The binder covered a mostly helical surface on a helix-turn-helix domain containing protein from Thiotrichaceae. Hydrophobic side chains lay among charged and polar ones there, and a short loop between two helices presented a phenylalanine.

Target sequence: MKFAQPIPEEIRVTLQEMYMNHPTFRCRQRAQAILLSTRGFTLAELWSILDVRRDAISEWLDRWEHEGLLGLYDRPRSGCPRIYTEAEVALLKTLVDEEPRQIKTAQTKLADLTQKVASTSTLKRLLKKSSTTSGSGCVTH

Starting nanobody sequence: QVQLVETGGGLVQPGGSLRLSCTASGFTFDYYSNTWYRQAPGKQRELVAVIIPDFGIINYTDSVRGRFTISRDNTKNMVYLQMNSLKPEDTAVYYCNVHGSSSWGQGTQVTVSS

This is the structural model for those sequences.
Amino acid sequence: MKFAQPIPEEIRVTLQEMYMNHPTFRCRQRAQAILLSTRGFTLAELWSILDVRRDAISEWLDRWEHEGLLGLYDRPRSGCPRIYTEAEVALLKTLVDEEPRQIKTAQTKLADLTQKVASTSTLKRLLKKSSTTSGSGCVTH
Amino acid sequence: QVQLVETGGGLVQPGGSLRLSCTASGFTFDYYSNTWYRQAPGKQRELVAVIIPDFGIINYTDSVRGRFTISRDNTKNMVYLQMNSLKPEDTAVYYCNVHGSSSWGQGTQVTVSS
């Protein structure tokens, strides 16, 4: 059976806020699906509660695994300027140094602190470019 | 080791109400997710309602949404299912559980018949 992996409390709180307060109904549904899945609810149980197809929930779990929090939003438009300032990139590095291998935790904390959300792939690219090489990222509003 | 006791079932007329109660011996519900299930004769046990207080989640299957209300009283270590506007298709044995447990109580029979 497919399940979301257990999550730290900070990620849980962010997902709970999204479930309770996000203006888009589908985003609230996706957050709820992740939260329930971390508590061991099966795809069949989620399907019965959320009244969506089982393959939609399976896709949401895949997006969560690949993209973290951003995977639960509607897809952004193409093209994006630099999303983070130098100070925010330094903050990202600090967050990752505190919990290496927990990029979703850093994503969530950075989103809370900056009010900007980038994919975990974007964050990984920013971390790889810790030297002077410039890079581009996407901005999601 | 975990024992769950459902009470409050009975015979009611269509449109009537019942309140089911669930308690546990040997532990408190504190951190657990609580569920109500039902099983009609010849059918598989199906999820009815879920409550996860830590997450602020309460949800229901579509067939009972708006008619049933799940709640939890931590001071009494009780989980409830308020069942309003009952229909004949709600006739089943109702079970409560903590989600993920393989231990089931005896259930409580609810019969909706004129």

Numbering is sequential along each chain and follows no antibody scheme. All structures and effects on binding described here came from a predictive model, and none from a laboratory experiment.

At the start, the nanobody's CDR2 lay across target Arg12, Tyr19, Leu35 and Leu36, while CDR1 hydrogen-bonded to target Arg39. Side chains from all three CDRs surrounded target Phe41, and the framework reached target Glu45 and Ile49. Every mutation was made in the binder, and each mutant was compared with its parent, the best design up to that point.

## Mutant 1

Thr35→Ile in CDR1 was combined with Ile52→Lys and Asp54→Gly in CDR2. Thr35 and Ile52 had rested against target Phe41, and Ile52 also against target Arg39. Asp54 had made a salt bridge with that arginine and a backbone hydrogen bond to target Arg12.

Modeling suggested that, upon these mutations, the binder lost affinity for the target. No reliable pose emerged. Removing an acid and adding a base beside target Arg39 may have caused repulsion, though no mutation was isolated.

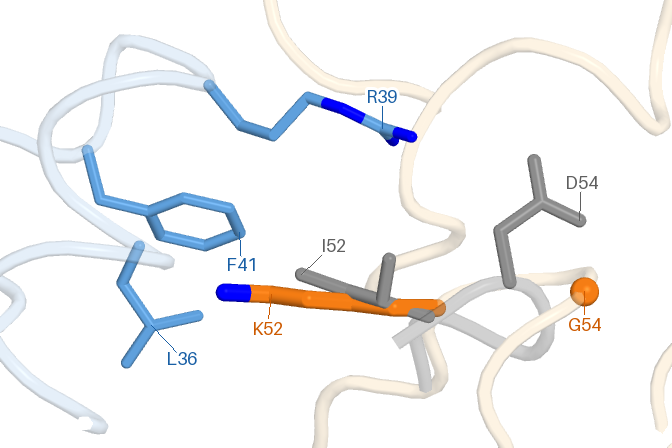
Ile52→Lys and Asp54→Gly are overlaid on the parent's pose, with old side chains gray, new ones orange, and target Leu36, Arg39 and Phe41 blue. These views use one predicted model apiece and draw its polar contacts as dashes; the text follows the consensus of the predictions, so the two can differ.

## Mutant 2

Ile57→Asn altered a CDR2 residue that had nestled against target Tyr19, Leu35 and Leu36.

Once this mutation was made, the predicted interaction with the target was undermined. The model could not place the binder with confidence. Asparagine is close to isoleucine in size, but its polar amide probably suited this hydrophobic patch poorly.

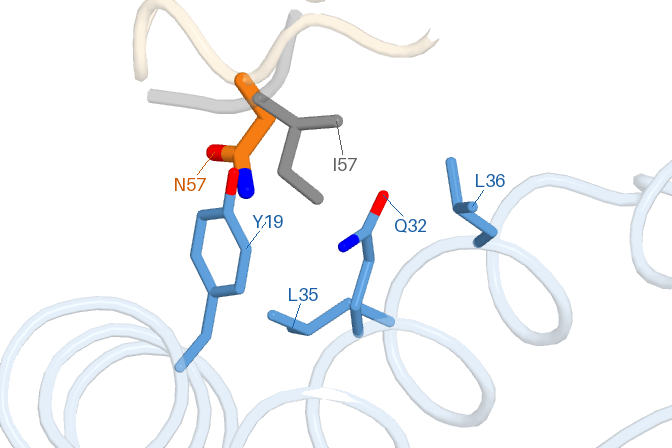
Ile57→Asn is overlaid on the parent's pose beside target Tyr19, Gln32, Leu35 and Leu36.

## Mutant 3

Asp54→Gln replaced the CDR2 acid that had paired with target Arg39 and made a backbone hydrogen bond to target Arg12.

For the binder carrying Asp54→Gln, the computed association was disfavored relative to the parent. Its pose was uncertain. Glutamine is longer and neutral, so the lost charge pairing was a plausible cause.

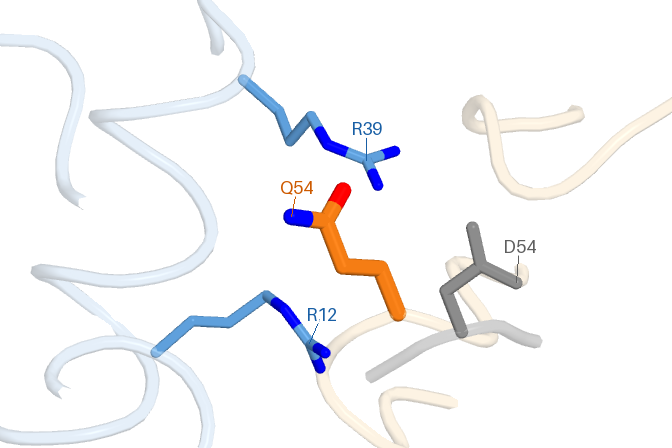
Asp54→Gln is overlaid on the parent's pose near target Arg12 and Arg39.

## Mutant 4

This mutant carried Thr35→Met, Gly56→Leu in CDR2 and His99→Ile in CDR3. Thr35 had touched target Phe41, and Gly56 had grazed target Gln16 and Tyr19. His99 had leaned on target Gly40, Phe41 and Glu45, hydrogen-bonding to the glutamate.

Modeling suggested that the binder lost affinity with these mutations. It had no dependable pose. Isoleucine cannot supply the histidine's hydrogen bond, and the other two changes added bulk, so any of them could have contributed.

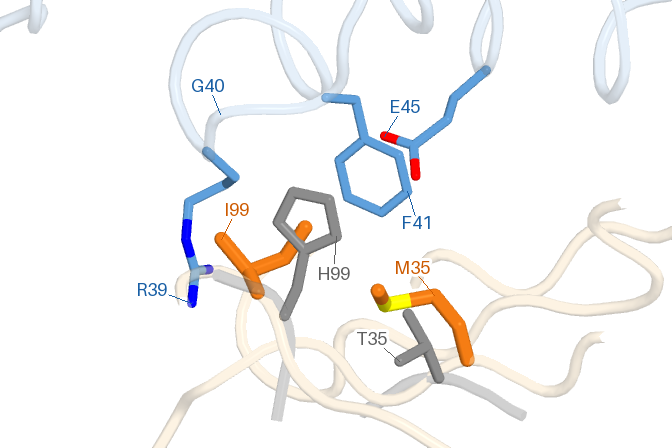
His99→Ile and Thr35→Met are shown with target Arg39, Gly40, Phe41 and Glu45.

## Mutant 5

Phe55→Trp enlarged a CDR2 ring that had lain against target Arg12, Leu35 and Arg39, with a backbone hydrogen bond to target Gln16.

Once Phe55→Trp was made, the modelled interaction was strengthened, and this mutant became the parent. Trp55 kept the same partners, although binder Asp54 lost its bond to target Arg12. The contacts alone did not explain the gain, but the broader indole may have covered the leucine and arginines more fully.

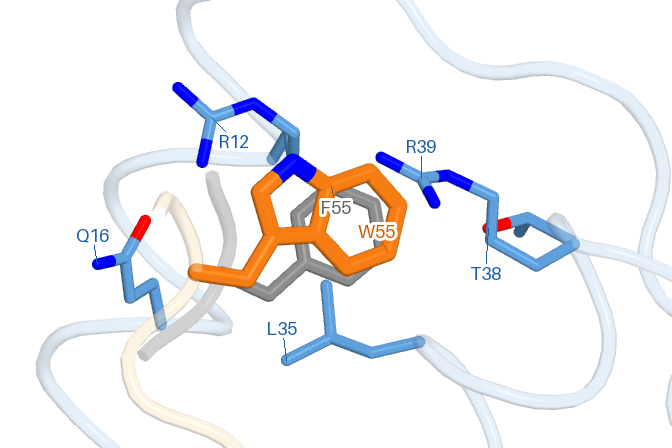
Phe55→Trp is shown among target Arg12, Gln16, Leu35, Thr38 and Arg39.

## Mutant 6

Ile57→Asn was tried again, now alongside Trp55. In this parent, Ile57 had contacted target Tyr19, Gln32, Leu35 and Leu36.

For the binder carrying Ile57→Asn, the predicted association was strongly disfavored relative to the parent. Again no pose could be trusted. The nearby tryptophan apparently could not make up for a polar group on the hydrophobic patch.

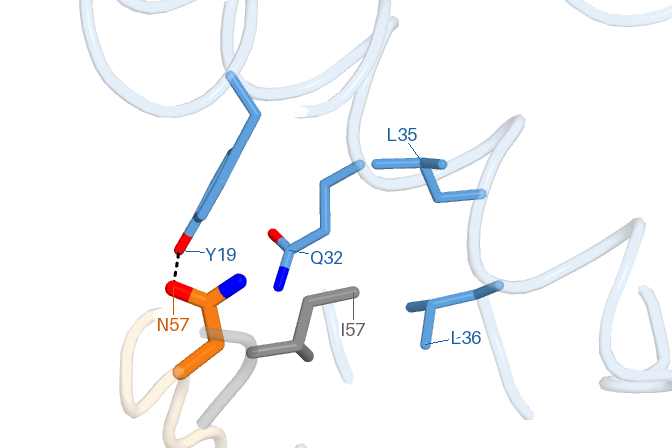
Ile57→Asn is shown with target Tyr19, Gln32, Leu35 and Leu36.

## Mutant 7

Tyr32→Phe in CDR1 accompanied Ile58→Leu and Asn59→Ser in CDR2. Tyr32 had only brushed target Arg39, as Ile58 had target Tyr19. Asn59 had hydrogen-bonded to target Gln32 and rested on target Ile49.

Modeling suggested that, upon these mutations, the binder lost affinity. Phe32 stayed peripheral, Ser59 kept both of the asparagine's contacts, and Leu58 added a backbone hydrogen bond to target Tyr19. Elsewhere, framework Tyr37 lost its hydrogen bond to target Glu45. That may have mattered, but the contacts offered no clear explanation.

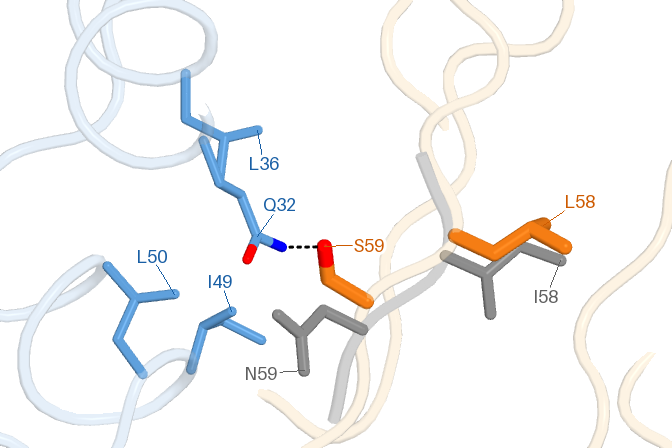
Asn59→Ser and Ile58→Leu are shown with target Gln32, Leu36, Ile49 and Leu50.

## Mutant 8

Here Tyr32→Phe was joined by Trp55→Val and Ile57→Leu. Tyr32 had skimmed target Arg39, Trp55 had covered target Arg12, Leu35 and Arg39, and Ile57 had occupied the patch around target Tyr19 and Leu36.

Once these mutations were made, the computed interaction was undermined. The model settled on no convincing pose. Valine offers far less surface than tryptophan, making it a likely culprit, though the other changes could not be excluded.

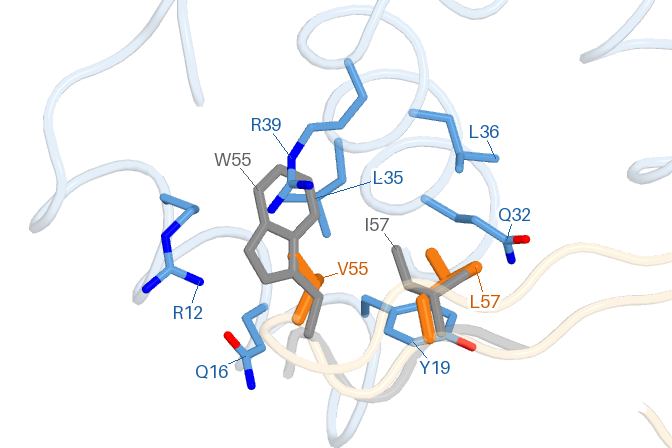
Trp55→Val and Ile57→Leu are shown with target Arg12, Gln16, Tyr19, Gln32, Leu35, Leu36 and Arg39.

## Mutant 9

Trp55→Tyr, Gly56→Asp and Ile57→Val changed consecutive CDR2 residues. Trp55 and Ile57 had together covered the surface around target Leu35, while Gly56 had made a backbone hydrogen bond to target Tyr19.

For this binder, the predicted association was heavily disfavored relative to the parent. Its placement was unresolved. Both hydrophobic side chains shrank, and aspartate may have strained a turn that glycine allowed, but these effects could not be separated.

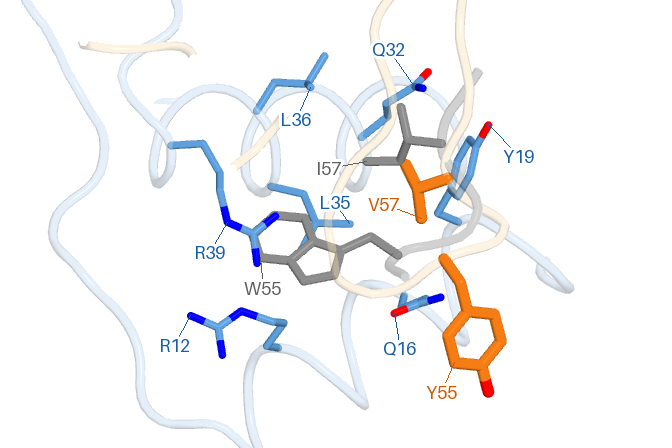
Trp55→Tyr and Ile57→Val are shown with target Arg12, Gln16, Tyr19, Gln32, Leu35, Leu36 and Arg39.

## Mutant 10

Ser33→Phe in CDR1 came with Ile52→Lys and Asp54→Glu. Ser33 had hydrogen-bonded to target Arg39 and touched target Phe41. Ile52 had leaned on the same arginine, while Asp54 in this parent had only grazed it and target Gln16.

Modeling suggested that, upon these mutations, the binder lost much of its affinity. No credible pose was found. Position 54 stayed acidic, so the bulky ring or the lysine beside target Arg39 seemed the likelier cause.

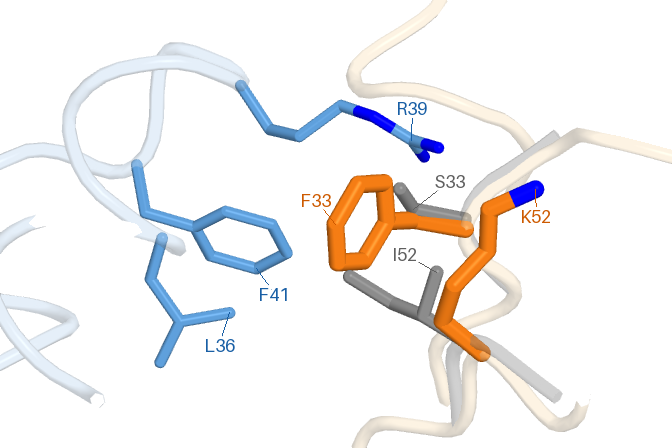
Ser33→Phe and Ile52→Lys are overlaid on the parent's pose near target Leu36, Arg39 and Phe41.

## Mutant 11

Ser33→Phe was next made alone, replacing the serine that had bonded to target Arg39 next to target Phe41.

Once this mutation was made, the modelled interaction was undermined, and the pose was unreliable. The ring probably crowded the site while removing a hydrogen-bonding hydroxyl. The drop was smaller than in mutant 10, suggesting that the other mutations there added to the cost.

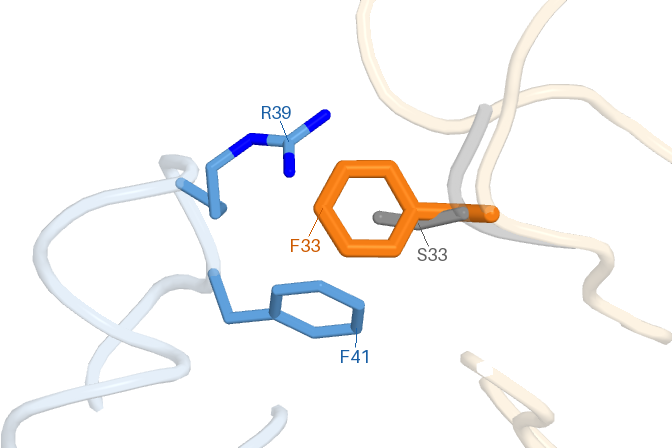
Ser33→Phe is shown beside target Arg39 and Phe41.

## Mutant 12

His99→Lys changed the CDR3 residue that had lain on target Gly40 and Phe41 and hydrogen-bonded to target Glu45.

For the binder carrying His99→Lys, the predicted association was favored over the parent, which it replaced. Lys99 kept the loop contacts and formed a salt bridge with target Glu45. Framework Tyr37 also settled against that glutamate, and binder Thr61 traded a hydrogen bond to the backbone of target Ser48 for a packing contact. Lysine's full positive charge likely complemented the acid better than a mostly neutral histidine.

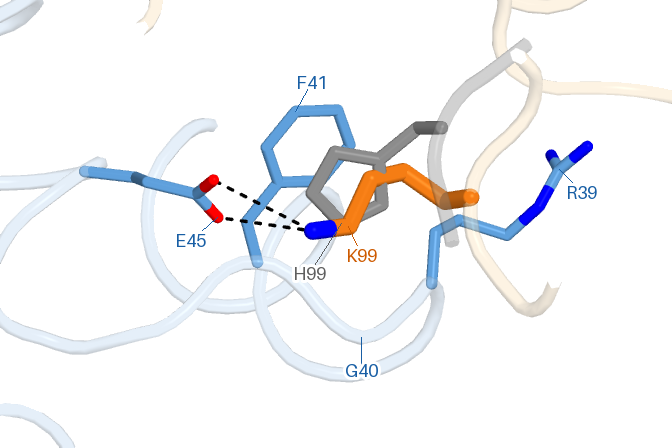
His99→Lys is shown with target Arg39, Gly40, Phe41 and Glu45.

## Mutant 13

Thr35→Trp replaced the small CDR1 side chain that had sat against target Phe41.

Modeling suggested that, upon Thr35→Trp, the binder suffered a large loss of affinity. It could not be positioned reliably. With other binder residues already surrounding target Phe41, there was probably no room for an indole. This fitted the earlier predicted losses with isoleucine and methionine here, although both came with other mutations.

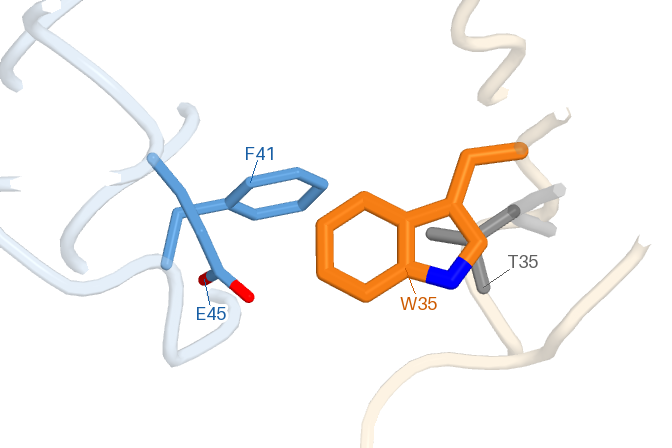
Thr35→Trp is shown near target Phe41 and Glu45.

## Mutant 14

Tyr31→Ser and Tyr32→Pro in CDR1 were combined with Gly100→Glu in CDR3. Tyr31 had made a backbone hydrogen bond to target Arg39, which Tyr32 had merely brushed. Gly100 had had no consistent target contact.

Once these mutations were made, the computed interaction was strengthened, and all three were carried forward. Ser31 and Pro32 kept their predecessors' contacts, while Glu100 lay against target Arg39 and formed a salt bridge with it. Binder Ile52 stopped packing on that arginine, and binder Asp54 gained a backbone hydrogen bond to target Gln16. The new charge pair was the most apparent explanation, but no mutant isolated it.

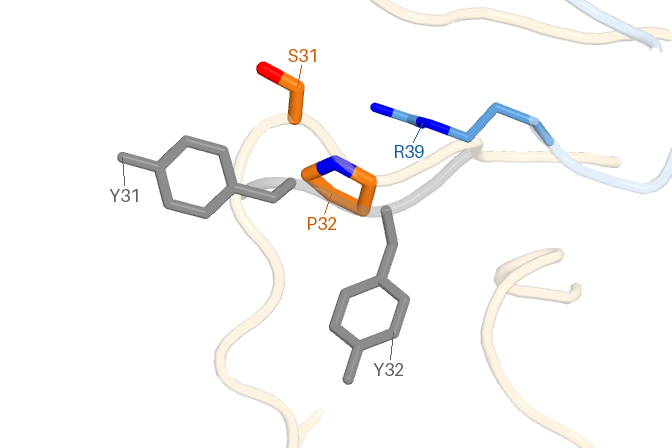
Tyr31→Ser and Tyr32→Pro are shown beside target Arg39.

## Mutant 15

Val50→Met, Pro53→Ser and Asp54→Ser all fell in CDR2. Val50 had touched target Phe41, Pro53 had made no lasting target contact, and Asp54 had made the backbone hydrogen bond to target Gln16.

For this binder, the modelled association was strongly disfavored relative to the parent. The pose shifted. Met50 reached target Leu36 as well as Phe41, Ser53 remained out of contact, and Ser54 only grazed target Gln16. The longer methionine may have displaced the binder, or losing the proline and aspartate may have loosened the loop.

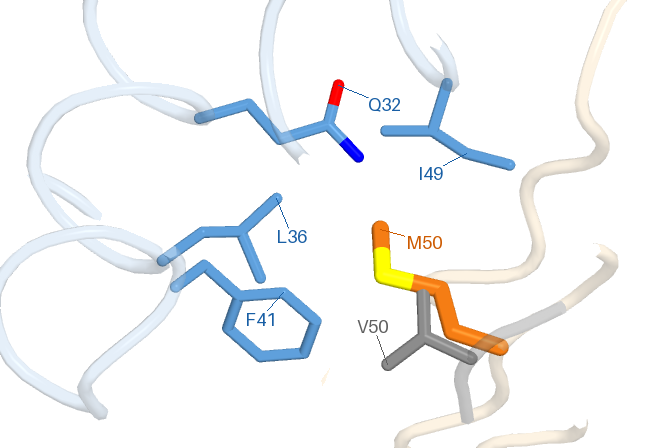
Val50→Met is shown with target Gln32, Leu36, Phe41 and Ile49.

## Mutant 16

This mutant combined Pro32→Gln, Ser33→Asp and Asn59→Trp. Pro32 had skimmed target Arg39, and Ser33 had bonded to it while touching target Phe41. Asn59 had bonded to target Gln32 and rested on target Ile49.

Modeling suggested that, upon these mutations, the binder lost affinity sharply. Binder Gln32 made no stable contact, and Trp59 lay on target Ser48 and Ile49 without the bond to target Gln32. Binder Asp33 and Asp54 both gained salt bridges to target Arg39, but binder Ser31 and Asp54 lost their backbone hydrogen bonds, and framework Leu47 left target Phe41. The added salt bridges apparently did not compensate for a rearranged interface.

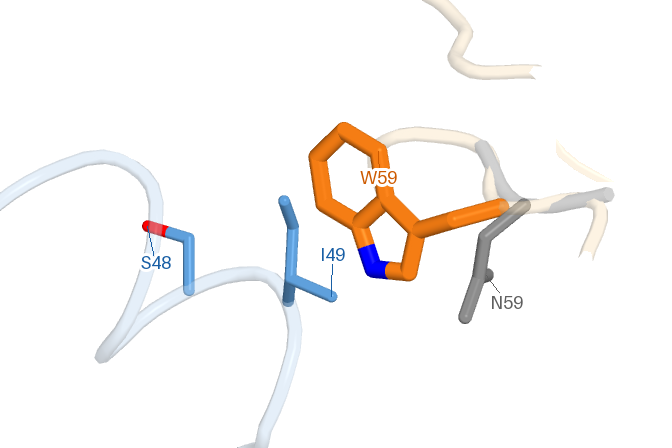
Asn59→Trp is shown with target Ser48 and Ile49, with the parent overlaid on the mutant's pose.

## Mutant 17

Asp30→Asn in CDR1 was made with Asp54→Ser and Ile57→Phe. Asp30 had lightly touched target Arg39, Asp54 had bonded to target Gln16, and Ile57 had rested on target Tyr19, Leu35 and Leu36.

Once these mutations were made, the predicted interaction was severely undermined. Neither Asn30 nor Ser54 held a target contact, and Phe57 touched target Tyr19, Gln32 and Leu36 but missed Leu35. A poorly fitting ring and the removal of two acids near the target's arginines were both plausible causes.

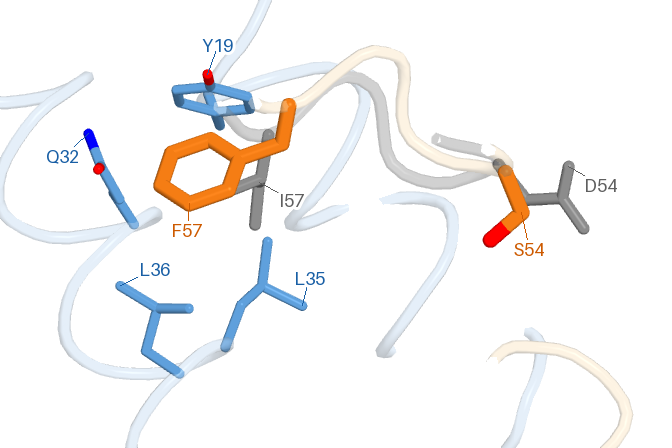
Ile57→Phe and Asp54→Ser are shown with target Tyr19, Gln32, Leu35 and Leu36.

## Final design

Mutant 14 was the best design overall, carrying Tyr31→Ser, Tyr32→Pro, Phe55→Trp, His99→Lys and Gly100→Glu. It was predicted to bind far better than the starting nanobody, with a confidently modelled interface.

Final sequence: QVQLVETGGGLVQPGGSLRLSCTASGFTFDSPSNTWYRQAPGKQRELVAVIIPDWGIINYTDSVRGRFTISRDNTKNMVYLQMNSLKPEDTAVYYCNVKESSSWGQGTQVTVSS

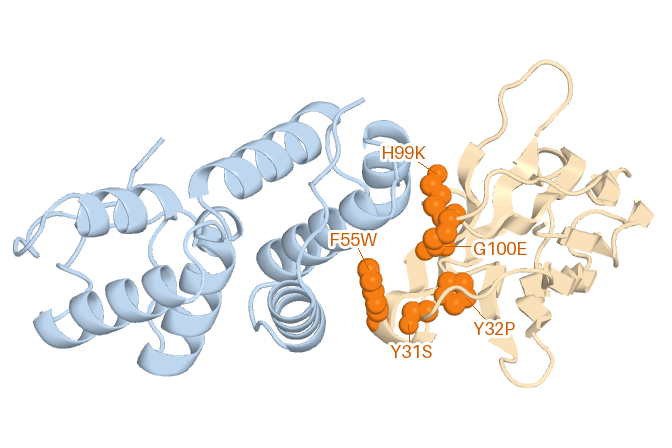
The final complex is shown with the target pale blue, the binder pale orange, and side chains that differ from the start as orange spheres.

## What the predictions favored

On the surface around target Leu35, the predictions favored a large aromatic at binder position 55, with tryptophan ahead of phenylalanine, and a branched hydrophobe at 57, where isoleucine was never bettered. Around target Phe41 they favored keeping the binder's compact Ser33, Thr35 and Val50.

Complementary charges flanked that phenylalanine. Binder Lys99 paired with target Glu45, supported by framework Tyr37. Binder Glu100 paired with target Arg39, although its benefit was seen only together with Ser31 and Pro32. The best design also retained Asp54, Gly56 and Asn59, which hydrogen-bonded to target Gln16, Tyr19 and Gln32, respectively.

The clearest things to avoid were bulky rings at binder positions 33 and 35, a polar amide at 57, and glutamine in place of Asp54. Lysine at 52, near target Arg39, was also suspect, but was tested only in combination. Extra salt bridges brought no predicted gain when existing packing and hydrogen bonds were lost along the way.